Scientist: The target is a bacterial acylphosphatase: MRDRAARRGLISGRVQGVYYRESTRQQAQRLGVTGWVRNLADGRVECHLEGSVEALTHMERWLWQGPTAAQVTGVVLEEVACEGLTDFQVRRKDA

The starting nanobody is: EVQLVESGGGLVQPGGSLTLSCAASGFTVSSATMAWYRQAPGKKRELVAYIGSSGNTWYMKSVKGRFTISRDNAKNSVYLQMNSLRAEDTAVYYCAAWLLTSPSTYWGQGTLVTVSS

Modelled complex:
């Protein structure tokens, strides 16, 4: 079994209203990454990602690209404790 | 006040090397994503390399293996070591930062790199 890690991510740019959250969920499922994603009031997208270090590295690269309609200007990640999540959810801002 | 100050640009021959520096103030580079962008005349600004808060790095395809981004936490600075320089690397290079605490992108003023015979 590969060691699991968790990252909290904040994505800046034109990333709301462009299918970013659902596209993130689809990519996470493809890579075996669990967690959640939500919009923030300041215009950023926030996510929690859990998976192997390899999967999280691929996921980070995708976050910089996003779906076709997005214009990502920055991604910042920090290491956090795993929450033990088993799926990937799109959450509301206050969830 | 967040500030980024680039230095180290200049004129260099093809095949040569330069080190760019970015001194940061108003935040800690180890808690941010730090990046180098470049913009050649008449071209769009493009991401060259970044270093994340965990120390993970990424490079655009055309510079991978030739450029190295690094961080010195004690000096609160980020560097771009550029080796095997080519004419196509000629551009103004910009330091950029993204902080967990702000939705803003922070930019330096840029430093010019010219690769010419």
């Amino acid at each position: 079994m590969r060691d699991r890690a968790a990252r909290r991510g904040l994505i800046s740019g034109r990333v709301q209203g462009v299918y970013y959250r659902e596209s993130t969920r689809q990519q996470a499922q493809r890579l075996g990454v669990t967690g959640w994603v939500r919009n923030l009031a300041d215009g950023r997208v926030e996510c929690h990602l859990e998976g192997s270090v390899e999967a999280l590295t691929h996921m980070e690269r995708w976050l910089w690209q996003g779906p076709t309609a997005a214009q990502v200007t920055g991604v910042v990640l920090e290491e956090v404790a795993c929450e033990g999540l088993t799926d990937f959810q799109v959450r509301r801002k206050d969830a | 006040e967040v500030q980024l100050v680039e230095s180290g640009g200049g004129l260099v021959q093809p095949g040569g090397s330069l080190t760019l520096s970015c001194a940061a103030s108003g935040f800690t580079v180890s808690s941010a994503t730090m990046a180098w962008y470049r913009q050649a005349p008449g071209k769009k600004r493009e991401l060259v390399a970044y270093i994340g808060s965990s120390g993970n790095t990424w490079y655009m395809k055309s510079v991978k293996g030739r450029f190295t981004i690094s961080r010195d936490n004690a000096k609160n600075s980020v560097y771009l070591q550029m080796n095997s320089l080519r004419a196509e690397d000629t551009a103004v290079y910009y330091c950029a930062a993204w902080l967990l605490t702000s939705p803003s992108t922070y930019w330096g003023q840029g430093t010019l790199v010219t690769v010419s015979s």

Colleague: Every structure and every effect on binding here is a computed prediction, not a measurement.

Scientist: Numbering each chain sequentially, what does N to R at binder position 56 do? In CDR2, N56 hydrogen-bonds to target E60.

Colleague: Computed binding goes up, and the mutation is carried forward. R56 forms salt bridges with target E60 and E79, which probably outweigh its closeness to the target's positive R7.

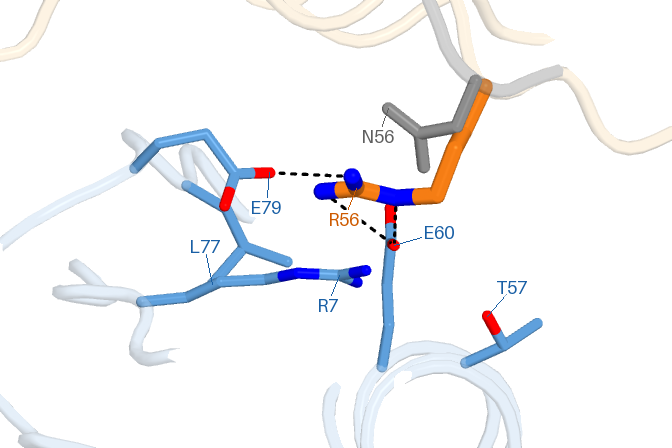
N to R at position 56, with the old side chain gray, the new one orange, and target R7, E60 and E79 blue. Only one of the repeated predictions is pictured each time, with dashes for its possible hydrogen bonds; the text follows the consensus of the predictions, so the two can differ.

Scientist: What if that salt-bridging residue changes from R to D at position 56?

Colleague: The variant scores far below the best design so far and has no reliable predicted placement. Target E60 and E79 would likely repel another negative charge.

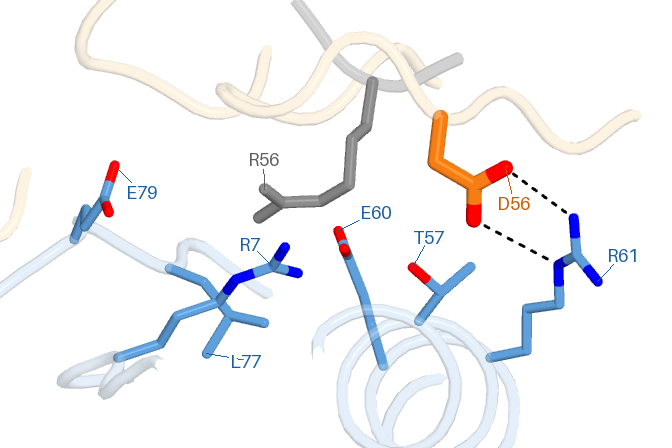
R to D at position 56, near target R7, E60 and E79.

Scientist: And Y to W at position 50? This CDR2 tyrosine hydrogen-bonds to target E60 and W64 and rests against W64.

Colleague: Computed binding goes down sharply, leaving the docking uncertain. Tryptophan is bulkier and lacks the hydroxyl, and either difference could matter.

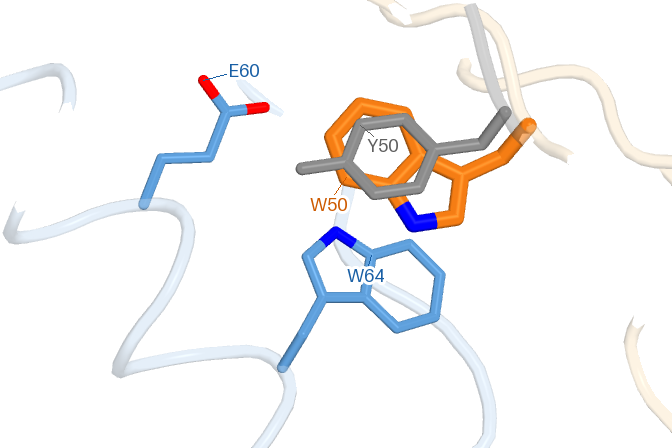
Y to W at position 50, beside target E60 and W64.

Scientist: In CDR3, L99 only grazes target R44 and V76. What about L to V at position 99?

Colleague: It scores far below the best design so far, with no convincing complex. Such faint contacts don't explain that, though valine's branching near the backbone might reshape the loop.

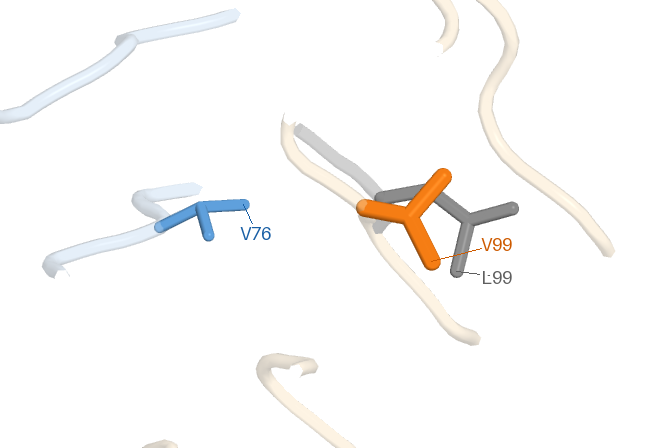
L to V at position 99, with target V76.

Scientist: Back in CDR2, S53 hydrogen-bonds to the backbone of target L77. How does S to G at position 53 fare?

Colleague: Computed binding drops steeply, and the nanobody's placement becomes unclear. Removing the side chain may cost that bond and loosen the loop.

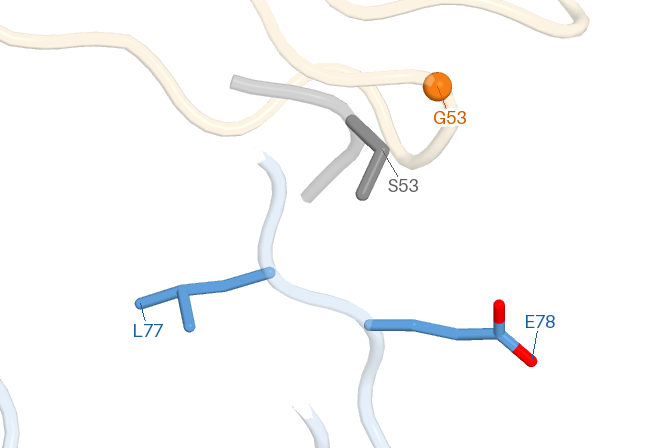
S to G at position 53, near target L77 and E78.

Scientist: And replacing the same serine with S to R at position 53?

Colleague: That scores far above the best design so far, so R53 joins R56. It keeps the bond to target L77 and also lies against V76 and E78. The longer side chain probably helps by covering more of this strand, where the acidic E78 suits its charge.

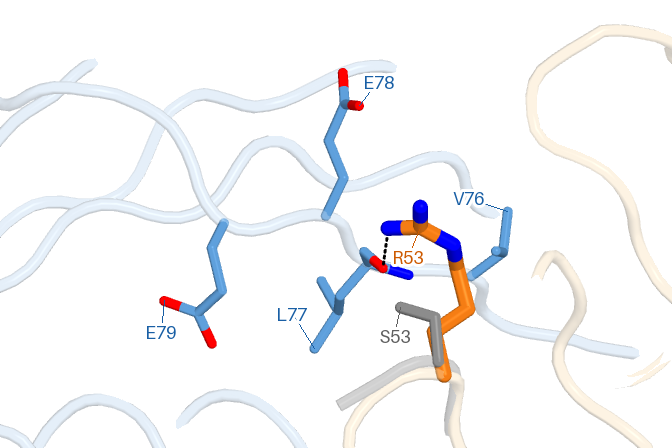
S to R at position 53, along target V76, L77 and E78.

Scientist: W98 in CDR3 contacts target W64, T73, G74 and V76. What happens with W to F at position 98?

Colleague: Computed binding is essentially unchanged, so W98 stays. Phenylalanine keeps all those contacts except V76, suggesting that a smaller ring suffices.

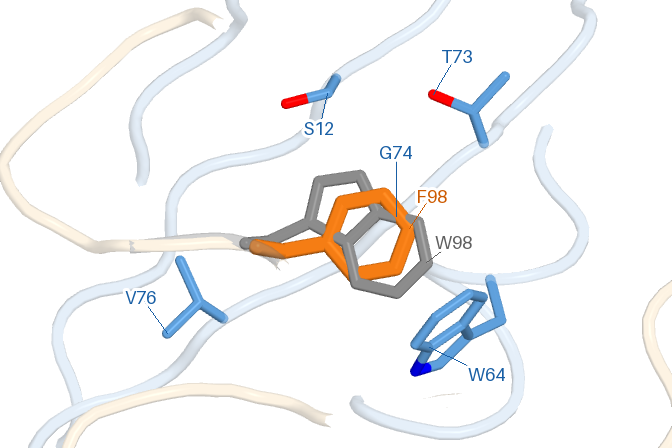
W to F at position 98, with target W64, T73, G74 and V76.

Scientist: Binder R56 now touches target T57 and forms a salt bridge with E60. What about R to S at position 56?

Colleague: Computed binding goes far down. Serine hydrogen-bonds to target E60, but the salt bridge is gone, as is binder Y50's bond to E60. A neutral partner seems a poor substitute.

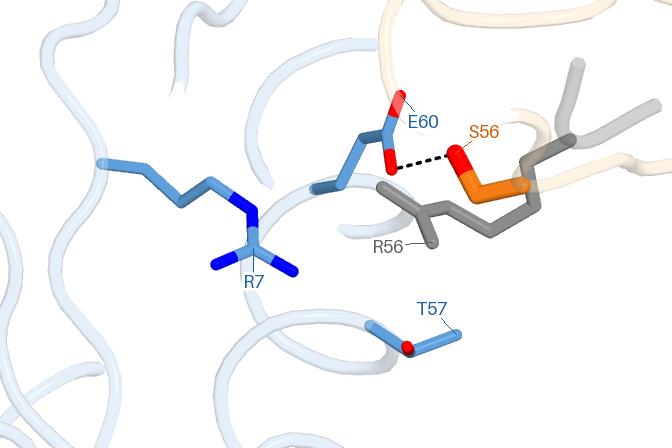
R to S at position 56, near target R7, T57 and E60.

Scientist: In CDR1, T33 touches target W64 and V76 and hydrogen-bonds to the V75 backbone. What does T to M at position 33 do?

Colleague: It scores far below the best design so far, without a dependable binding geometry. Methionine has no hydroxyl and may be too long to sit so close to the strand.

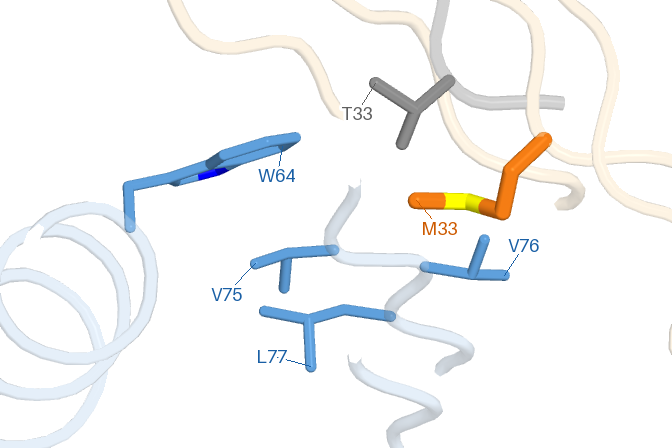
T to M at position 33, beside target W64, V75 and V76.

Scientist: And L to Y at position 100? That CDR3 leucine nestles against target L10, V76 and E78.

Colleague: There is a large fall in computed binding, and no trustworthy arrangement emerges. Tyrosine's larger, rigid ring may not fit where leucine does.

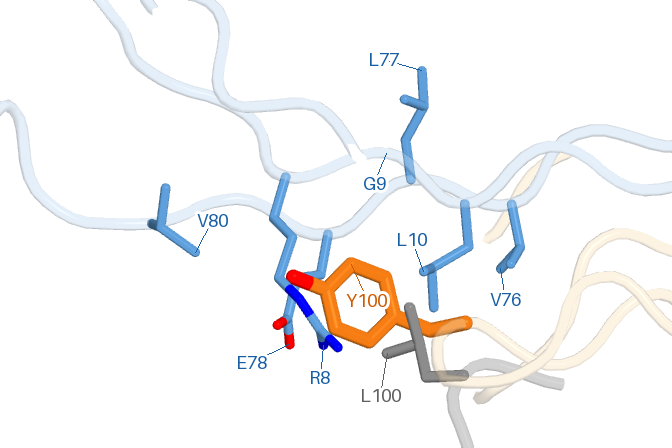
L to Y at position 100, overlaid on the earlier design's pose, with target L10, V76 and E78.

Scientist: Binder Y50 still hydrogen-bonds to target E60 and leans on W64. How about Y to L at position 50?

Colleague: The variant lands far below the best design so far and cannot be placed with confidence. Leucine offers neither ring nor hydroxyl, so both interactions probably suffer.

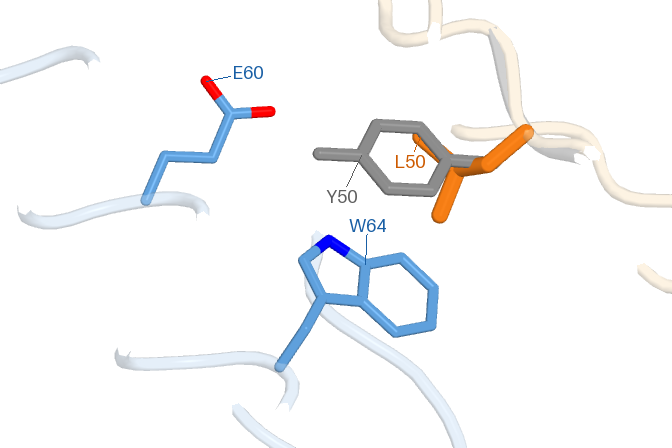
Y to L at position 50, overlaid on the earlier design's pose, with target E60 and W64.

Scientist: What about W to L at position 98, replacing the ring that meets target W64, T73, G74 and V76?

Colleague: Computed binding goes down a long way. Leucine touches target L10 and V76 only, while binder Y50 loses its bond to E60 and binder R53 leaves V76. The altered packing apparently disturbs CDR2 too.

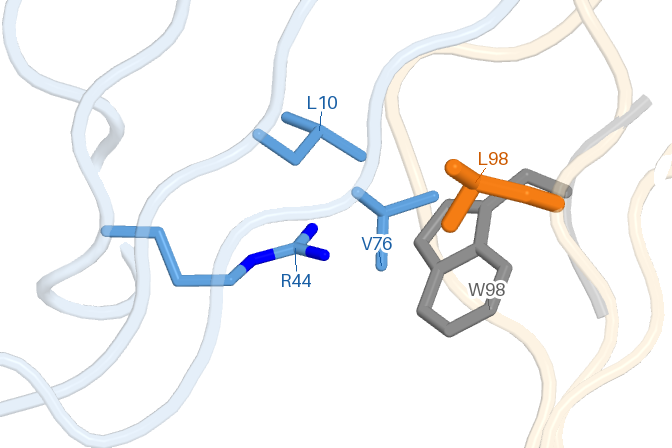
W to L at position 98, with the old binder overlaid on the new pose, near target L10, R44 and V76.

Scientist: And Y to F at position 50, at that same contact with target E60 and W64?

Colleague: It scores far below the best design so far, with the docking unresolved. Only the hydroxyl is removed, which suggests that its bond to target E60 matters, and a ring alone is not enough.

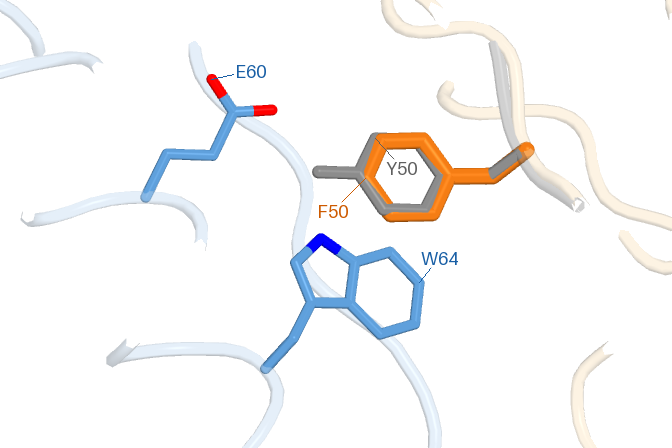
Y to F at position 50, overlaid on the earlier design's pose, with target E60 and W64.

Scientist: Returning to the tryptophan against target W64, T73, G74 and V76, what does W to I at position 98 do?

Colleague: Computed binding falls heavily. Isoleucine touches only target V76, and the nanobody shifts. Binder R53 gains a salt bridge to target E78 but loses its bond to L77. Like leucine, this branched hydrocarbon seems to be the wrong shape here.

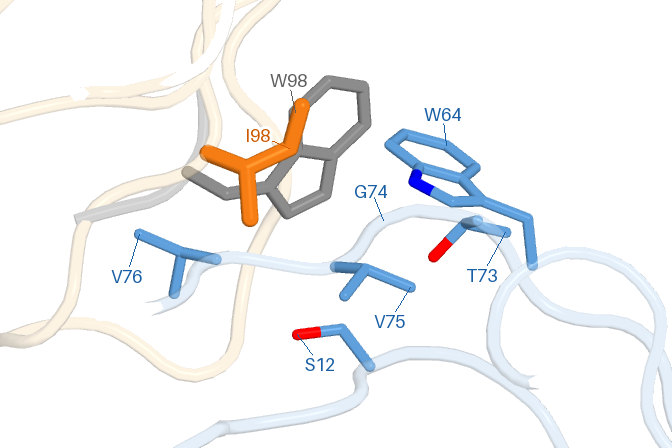
W to I at position 98, with target W64, T73, G74 and V76.

Scientist: How does R to A at position 56 fare, given the arginine's contacts with target T57 and E60?

Colleague: It scores far below the best design so far. Alanine hardly reaches either residue, and binder Y50 again loses its bond to target E60. Arginine may both pair with that glutamate and hold it in place for Y50.

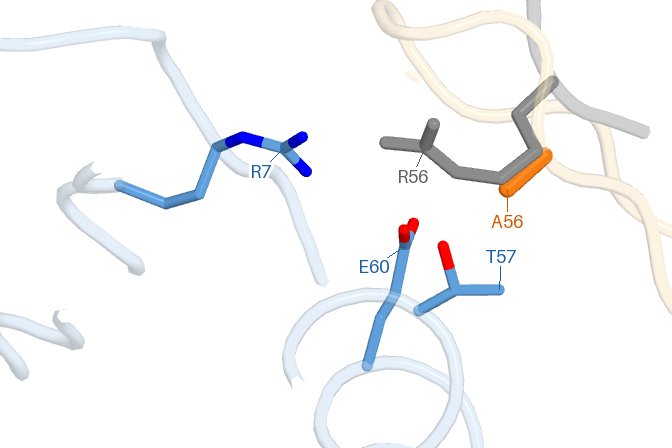
R to A at position 56, near target R7, T57 and E60.

Scientist: And W to N at position 98, where the ring lies against target W64, T73, G74 and V76?

Colleague: Computed binding goes up, and N98 is kept. It touches only target G74, but other CDR3 residues gain hydrogen bonds: the L100 backbone to target R44, the P103 backbone to target S12, and T105 to target T73. The small polar side chain may let the loop settle closer. Its flat amide also keeps the G74 contact, which both rings make and leucine and isoleucine lose.

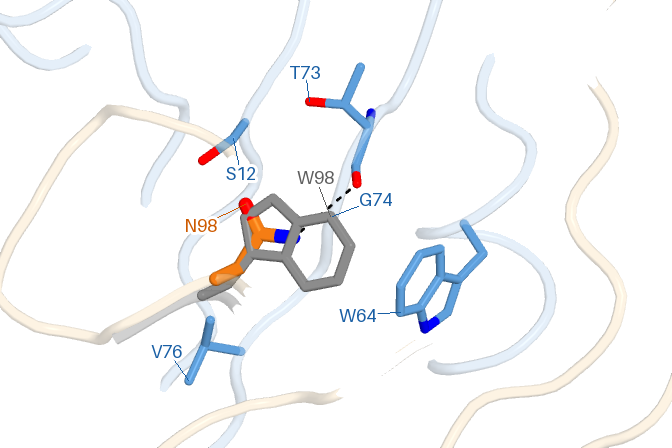
W to N at position 98, with target S12, T73 and G74.

Scientist: Which design is best overall?

Colleague: The one carrying R53, R56 and N98, which scores far above the start and has a confidently predicted interface: EVQLVESGGGLVQPGGSLTLSCAASGFTVSSATMAWYRQAPGKKRELVAYIGRSGRTWYMKSVKGRFTISRDNAKNSVYLQMNSLRAEDTAVYYCAANLLTSPSTYWGQGTLVTVSS

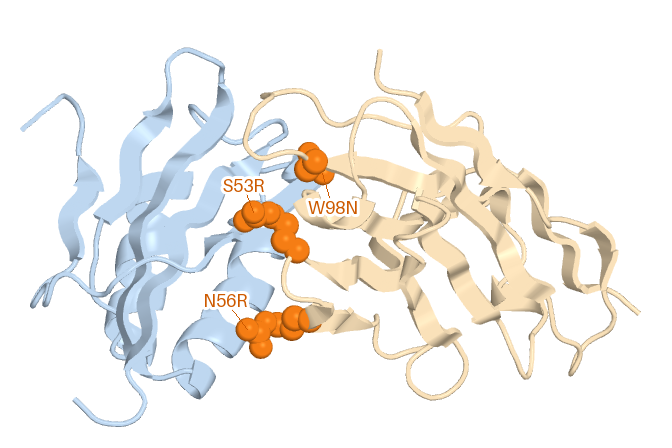
The whole final complex, with the target pale blue, the binder pale orange, and side chains that differ from the start as orange spheres.

Scientist: So what does this target want from a binder?

Colleague: The predictions favor hydrogen bonds along its exposed strand backbone, from binder Y37, T33 and R53 to target T73, V75 and L77 respectively, with R53 adding packing. On the helix, they favor a tyrosine hydroxyl at binder position 50 and a positive arginine at 56, both engaging target E60, while binder L47 and Y50 cover target W64 and binder W58 meets target R61.

In CDR3, they favor small, polar asparagine at 98 over an aromatic ring, and leucines at 99 and 100, with the loop backbone bonding to target R44 and S12. They argue against methionine at 33, losing the hydroxyl at 50, glycine at 53, acidic or small residues at 56, leucine or isoleucine at 98, valine at 99 and tyrosine at 100.